Designing a nanobody against a Skermania SRPBCC family protein

The target was an SRPBCC family protein from Skermania, or possibly one domain of it.

Target sequence: MVEIHVVEVTDAPVEIAFDYVANYENFPKFMYGMSALKPTTPDNTRGLGATFEGGMQLGPVHLKSTVETIEYEENKVLAVDSIKGFDVDMKFKFTPVDEHHAEVDAYVTYRLPGGIAGKALGKTIEPFVKIAVKYSTHELKKQIAEQYEQRKAG

Starting nanobody, numbered sequentially along the chain: QVQLVESGGGLVQAGDSLRLSCAASGRTSDDDADGWFRQALGKEREFVAVIIWKFDFTYYTDSVKGRFTISRDNAKNTVYLQMNSLKPEDTAVYYCARGRPRPGFNFIDESAYDYWGQGTQVTVSS

Computed backbone of the complex, before any changes:
């Protein structure tokens, strides 16, 4: 089991930061190597029980998962757990800092298959997981700030 | 287009240090992947280290971790490989390489790199 925790202060109020992350269409814009998410619950693409199929390219490896939103509270928390495919969970927590800034805590947990095959997979993806954290953190902050600037202009 | 020229190779004794330089000319970006590869006689060319300056990212093959340090001087458009505690097993021709980054870029695979230097020989005697 690999656990990753990233804490960032975004240049936008909490409602902008939350709204950006809660929109499934935005994930490929900031997540390293992620393909477009496909809703598998088309009547619910935002909130508890919303389910999506997606993939991520990590160097030579392509990983696919179906994830379900298991925790959702407006402007506070969004969490998804995998229900099929590669075993990954993601959780985002949002905390106001001030009128123009919000803290985002991102938690990612993934589990590898057991045995020699799982160890080989883990070693293969590890360097790409490291760059994915840095890339995705940078892009998330940038995209949230850009959404805030667009909202202020319009 | 980019031209890469390695320098700093030579003959040294085990335990010595050596610093390789890779001077780049032409187009540059701070999110380029700048890599070092090496090829020992009779072996396949293998990944050694990479730096992606924009993301403050470095990565090393296991056999050189703690001994080699990759760095980049953006003002000089030059990438360095500081090689400490050299071993005979480090004997190889060292190549610098530059690749255009994209999400999912496989920086340990030589096929991901578009530009290559001519190589510089490093020989470590016991």
């Amino acid at each position: 089991m690999v656990e990753i925790h990233v804490v960032e202060v975004t240049d936008a109020p909490v409602e902008i930061a939350f709204d950006y992350v809660a929109n499934y269409e935005n994930f490929p814009k900031f997540m390293y190597g992620m393909s477009a998410l496909k809703p598998t619950t088309p009547d619910n693409t935002r909130g508890l029980g919303a389910t999506f199929e997606g993939g991520m390219q990590l160097g030579p490896v392509h990983l696919k998962s179906t994830v379900e939103t298991i925790e959702y509270e407006e402007n506070k928390v969004l969490a998804v757990d995998s229900i099929k495919g590669f075993d990954v969970d993601m959780k985002f927590k949002f905390t106001p800092v001030d009128e123009h800034h919000a803290e985002v805590d991102a938690y990612v947990t993934y589990r590898l298959p057991g045995g020699i095959a799982g160890k080989a997979l883990g070693k293969t993806i590890e360097p790409f997981v490291k760059i994915a954290v840095k890339y995705s953190t940078h892009e998330l902050k940038k995209q949230i700030a850009e959404q805030y600037e667009q909202r202020k202009a319009g | 287009q980019v031209q890469l020229v390695e320098s700093g190779g030579g003959l040294v004794q085990a335990g010595d240090s050596l610093r390789l330089s890779c001077a780049a000319s032409g187009r540059t970006s701070d999110d380029d992947a700048d890599g070092w590869f090496r090829q020992a006689l009779g072996k396949e060319r293998e990944f050694v280290a990479v730096i992606i300056w924009k993301f403050d990212f470095t990565y090393y093959t296991d056999s050189v971790k703690g001994r080699f340090t990759i760095s980049r001087d953006n003002a000089k458009n030059t990438v360095y490989l500081q090689m400490n505690s050299l071993k005979p097993e480090d004997t190889a021709v060292y190549y610098c390489a530059r690749g255009r980054p994209r999400p999912g870029f496989n920086f340990i695979d030589e096929s991901a790199y578009d530009y290559w230097g001519q190589g510089t020989q490093v020989t470590v005697s016991s």

Every structure and effect on binding described here was predicted by computer, and none was measured.

The first trial made two replacements in the binder's CDR3, F105→L and N106→D, and ranked far lower than the start. F105 had formed a backbone hydrogen bond to target Y32, while N106 lay against target G59 and F128. The variant could not be placed reliably on the target. A charge beside F128 may have been unfavorable, but the two replacements could not be judged separately.

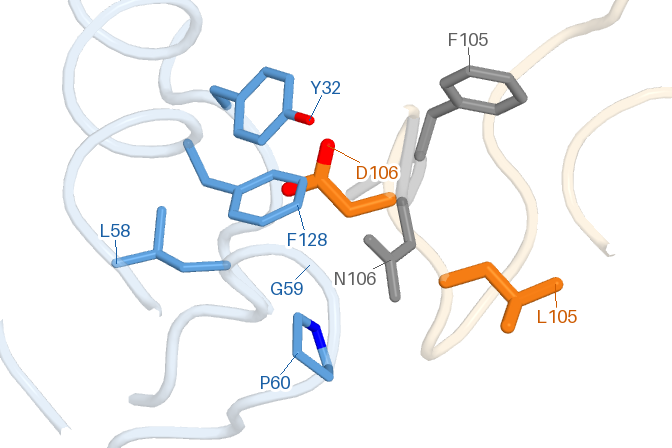
F105→L and N106→D laid onto the earlier pose near target Y32, G59 and F128, with old side chains gray, new ones orange and target residues blue. Here and below, any dashes link polar atoms that lie close in one sampled model; some don't hold up in repeat predictions, and the text doesn't count them.

Trial 2 combined F57→L in CDR2 with P103→E in CDR3 and was predicted to destabilize the complex severely. F57 had covered the helical target residues K130, I131 and K134, and P103 had grazed target G33 and Y135. No dependable binding arrangement emerged, so there were no new contacts to compare.

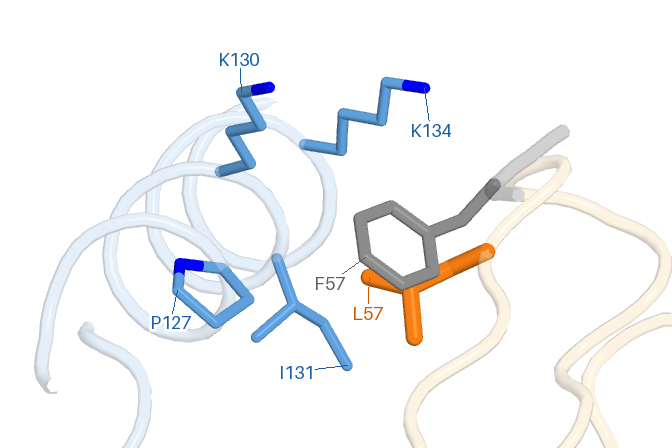
F57→L beside target P127, K130, I131 and K134.

In trial 3, D56→E with F57→L was predicted to impair binding greatly. D56 had only brushed target K134, and the variant's position was again uncertain. The replacement shared with trial 2 suggested that the ring of F57 mattered, although neither trial isolated it. The starting nanobody remained the working design.

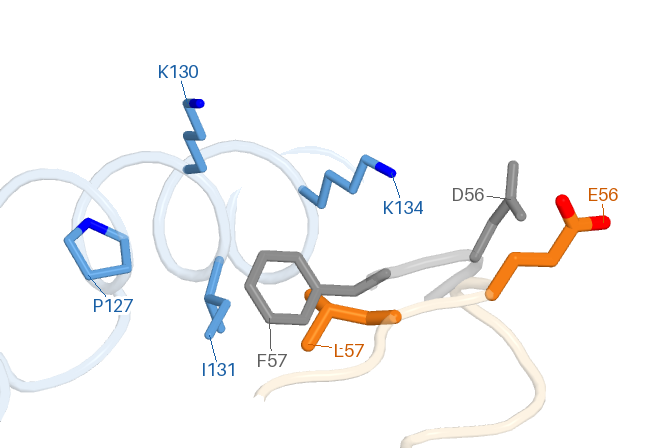
D56→E and F57→L near target K130, I131 and K134.

Trial 4 introduced P101→F and I108→L in CDR3 and was predicted to stabilize the complex greatly. P101 had made no lasting contact, whereas F101 reached target Y32, I131 and Y135, a cluster of aromatic and aliphatic groups suited to a phenyl ring. L108 met target F128 as isoleucine had, and binder Y59 gained a hydrogen bond to target E126. The added nonpolar contact was a plausible explanation, though the gain belonged to the pair. Both replacements entered the working design.

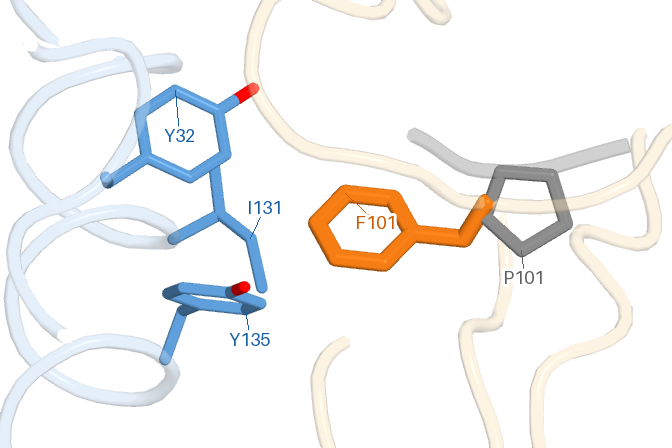
P101→F with target Y32, I131 and Y135.

With F57→I and P103→W, trial 5 ranked far below the new working design. P103 had been resting against target Y32 and Y135, but the bulkier tryptophan lay against target G33 instead. I57 kept target I131 and exchanged K130 for K134. Hydrogen bonds from the backbone of binder D56 to target K134 and from binder Y59 to target E126 also disappeared, suggesting that CDR2 sat less well.

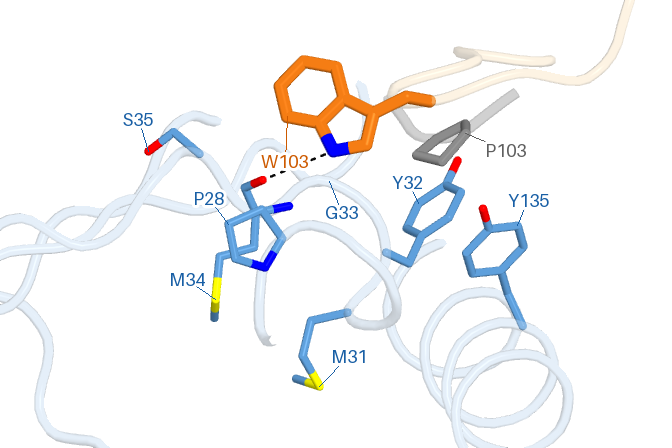
P103→W near target Y32, G33 and Y135.

Trial 6, F57→L with P103→G, was predicted to impair binding. Leucine made the same exchange of target K130 for K134, and the same two hydrogen bonds were lost. G103 only skimmed target Y32, G33 and Y135. Glycine lacks both the contact surface and the rigidity of proline, and either loss could have contributed.

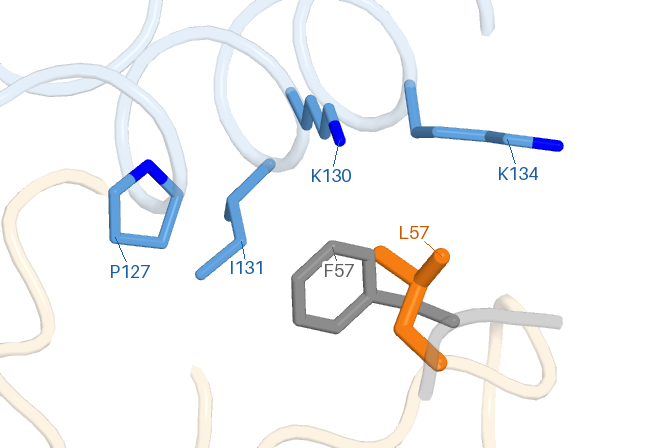
F57→L alongside target K130, I131 and K134.

Pairing K54→L in CDR2 with P103→G in trial 7 gave a much lower rank. L54 made fuller contact with target H138 than lysine had, but G103 again had little hold on target Y32 and Y135. The hydrogen bonds from binder D56 and Y59 vanished even with F57 in place, so their loss did not require a change at position 57. The design from trial 4 was kept.

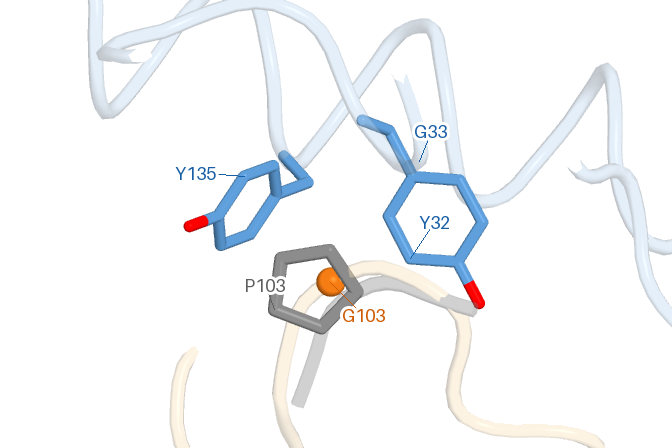
P103→G near target Y32, G33 and Y135.

Trial 8 made W53→D in CDR2 and R102→F in CDR3, and it ranked higher. Neither new residue touched the target consistently, and of the old ones only R102 had brushed target Y32. Elsewhere, binder F57 gained contact with target K134, and binder F107 took up a contact with target I131 as binder I52 lost one. These small shifts did not clearly explain the result. Both replacements were carried forward.

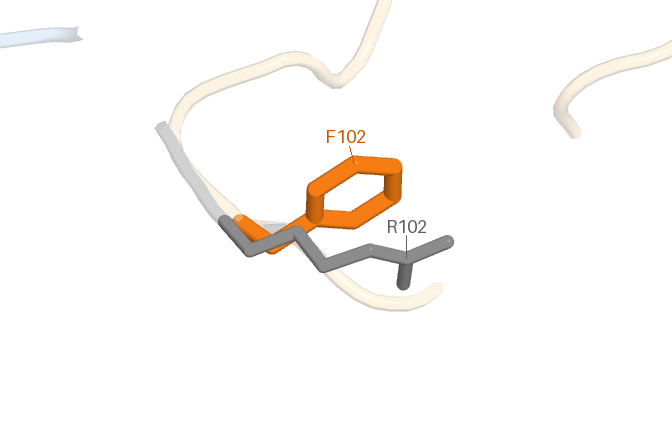
R102→F, with no target residue close enough to be drawn.

In trial 9, F55→Y in CDR2 and G99→A in CDR3 were predicted to improve binding. Tyrosine kept the ring's contacts with target Y135 and H138, gave up target K134 and added a hydrogen bond to target E139. Its hydroxyl suited a site where aromatic surface borders a carboxylate. Position 99 stayed off the interface, though alanine may have steadied the loop. Binder I52 regained target I131 and the backbone of binder F105 bonded to target Y32, while binder K54 came near the like charge of target K142. The pair joined the working design.

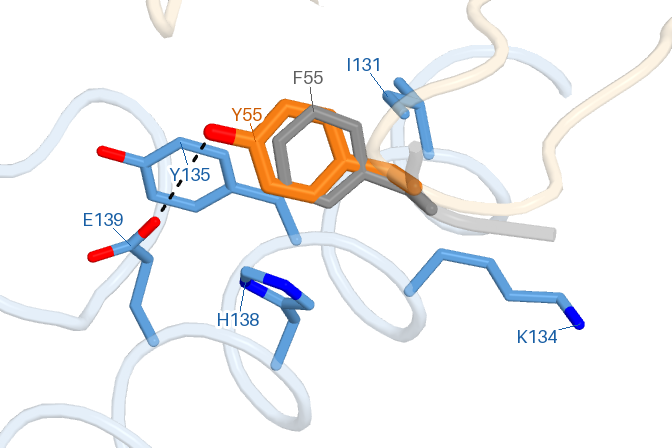
F55→Y with target Y135, H138 and E139.

Trial 10 tested D56→N and G104→L, which were predicted to destabilize the complex substantially. D56 had by then formed a salt bridge with target K134, which neutral asparagine scarcely touched. G104 had made a backbone hydrogen bond to target Y32, whereas L104 leaned on target G33. The nanobody shifted and lost its hydrogen bonds to target E126 and E139, possibly because the tight fit at position 104 could not accept a side chain.

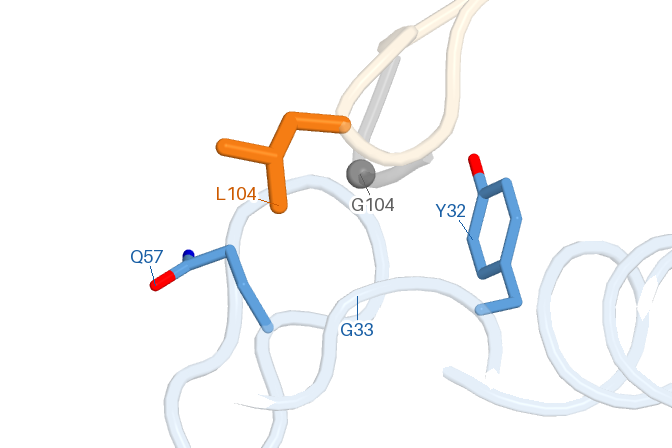
G104→L near target Y32, G33 and Q57.

The CDR2 replacements I52→L and F57→M in trial 11 ranked far lower. L52 still met target I131, while M57, like the earlier aliphatic residues there, touched target I131 and K134 but not K130. The hydrogen bond to target E139 and the salt bridge to K134 were both lost. Hydrophobic character alone seemed insufficient, and side chain shape probably mattered too.

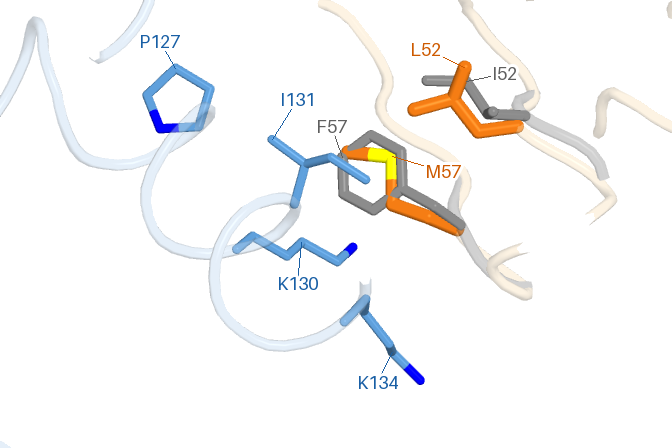
I52→L and F57→M beside target K130, I131 and K134.

A large impairment of binding was predicted for trial 12, Y55→N with F107→L in CDR3. In a shifted pose, N55 formed hydrogen bonds with target Y135, H138 and E139. However, L107 kept only target I131, where phenylalanine had also covered P127 and F128, and the salt bridge from binder D56 broke. The new polar contacts apparently could not offset the loss of two rings and the displacement.

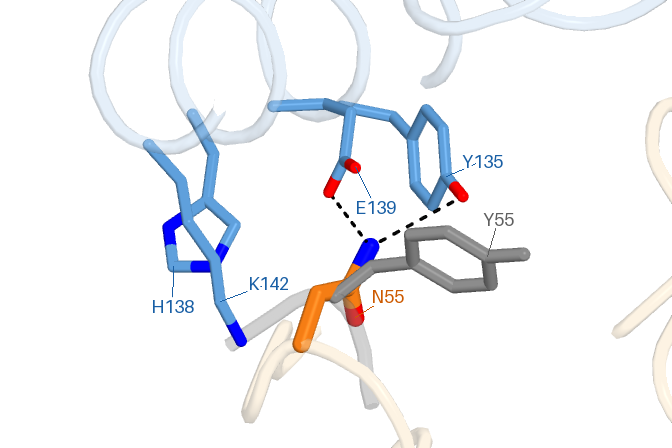
Y55→N near target Y135, H138, E139 and K142, with the old binder laid onto the new pose.

Trial 13 combined Y55→M with G104→W and also ranked much lower. Methionine preserved contact with target Y135 and H138 but had no hydroxyl to offer E139. W104 only grazed target Y32, and the backbone hydrogen bond to that residue now came from binder P103. The loop had probably rearranged around the bulky indole.

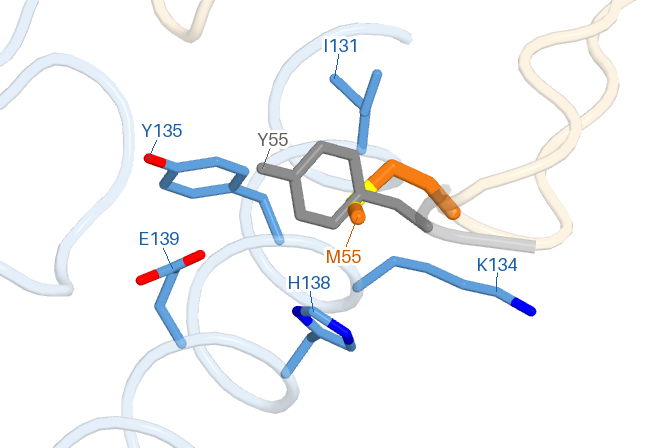
Y55→M with target Y135, H138 and E139.

In trial 14, G104→I and L108→G were predicted to destabilize the complex sharply. No reliable placement was found. The pair put a branched side chain where the backbone had bonded to target Y32 and removed the side chain covering target F128, and either could have been responsible.

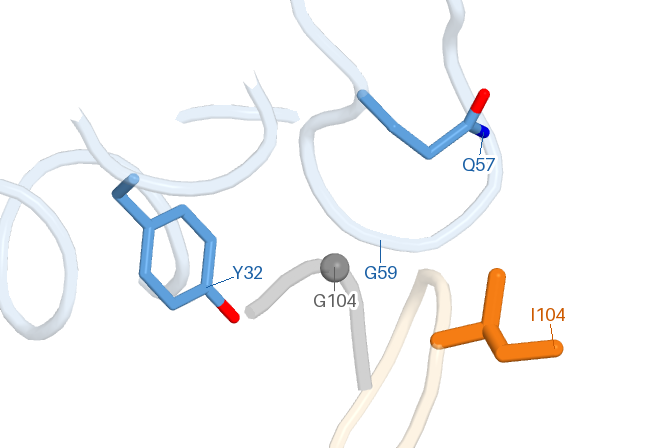
G104→I laid onto the earlier pose near target Y32, Q57 and G59.

Trial 15, D56→F with L108→F, ranked lower. F108 touched target P127 as well as F128, but its binder neighbor F107 lost target I131. F56 could not form the salt bridge and made only a glancing contact with target K134. The wider reach at position 108 seemed not to repay these losses.

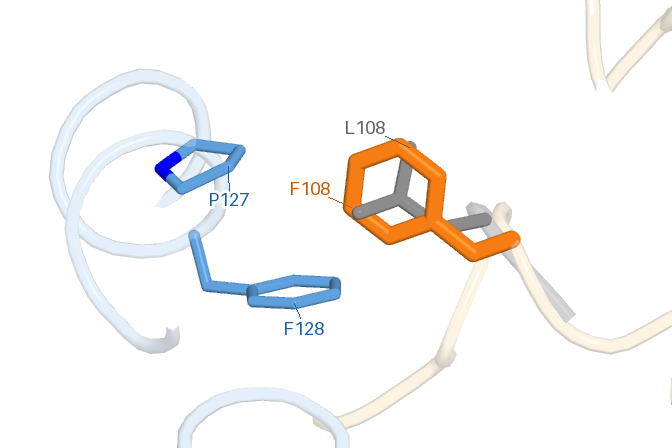
L108→F beside target P127 and F128.

The adjacent replacements P103→K and G104→L in trial 16 were predicted to impair binding severely. K103 held no stable contact where proline had met target Y32 and Y135, and L104 again lay against target G33 instead of bonding to Y32. Binder F101, although unchanged, lost target Y32, I131 and Y135. Positions 103 and 104 therefore appeared to help present its ring.

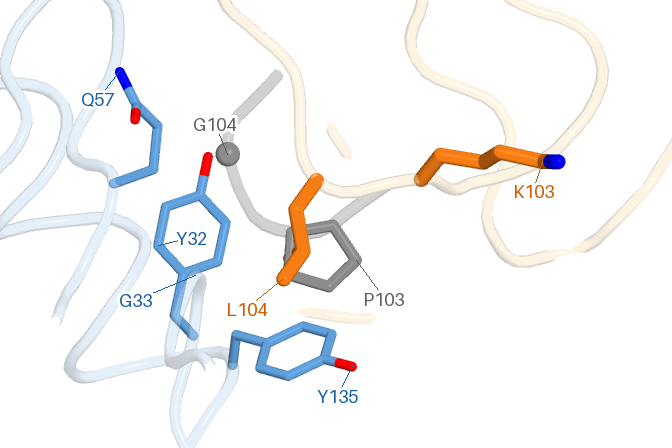
P103→K and G104→L near target Y32, G33 and Y135.

Trial 17 made Y59→G in CDR2 and P103→G, and it ranked far lower. Binder Y59 had hydrogen bonded to target E126 while lying against P127 and K130, and glycine kept none of this. G103 again touched its target neighbors only lightly. The polar links to target K134 and E139 also went, suggesting a loosening along the helix.

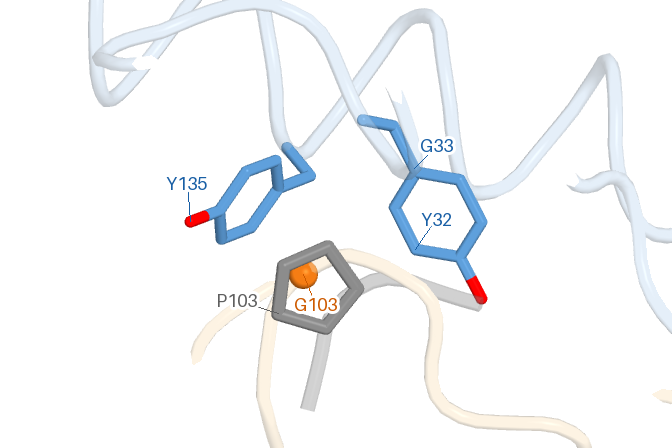
P103→G beside target Y32, G33 and Y135.

The best design overall was the working design from trial 9, carrying W53→D, F55→Y, G99→A, P101→F, R102→F and I108→L. It ranked far higher than the start, and its interface was predicted with confidence.

Final sequence: QVQLVESGGGLVQAGDSLRLSCAASGRTSDDDADGWFRQALGKEREFVAVIIDKYDFTYYTDSVKGRFTISRDNAKNTVYLQMNSLKPEDTAVYYCARARFFPGFNFLDESAYDYWGQGTQVTVSS

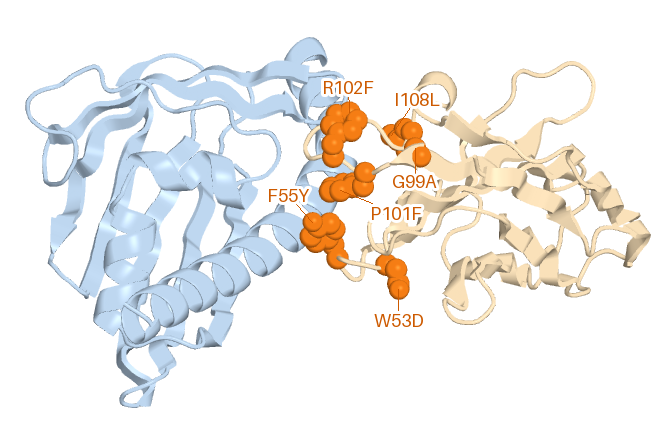
The whole final complex, with the target pale blue, the binder pale orange and side chains that differ from the start as orange spheres.

For this target, the predictions favor a binder that covers the nonpolar face of the helix around F128, I131 and Y135 and also engages the loop at Y32. In CDR3, that means phenylalanine at 101 against target Y32, I131 and Y135, phenylalanine at 107 across target P127, F128 and I131, and leucine at 108 beside neutral N106 on target F128. Proline at 103 and glycine at 104 appear to shape the loop so that its backbone at 104 and 105 can bond to target Y32.

In CDR2, the predictions favor isoleucine at 52 and phenylalanine at 57 over target I131, with polar partners for the charged residues nearby: tyrosine at 55 for target E139, aspartate at 56 for target K134 and tyrosine at 59 for target E126. They argue against bulk at 104, replacing the proline at 103, removing the charge at 56 and trading the rings at 55, 57, 59 or 107 for nonaromatic residues. Because every trial changed two positions, these preferences are inferences from paired replacements, best supported where a pattern recurred.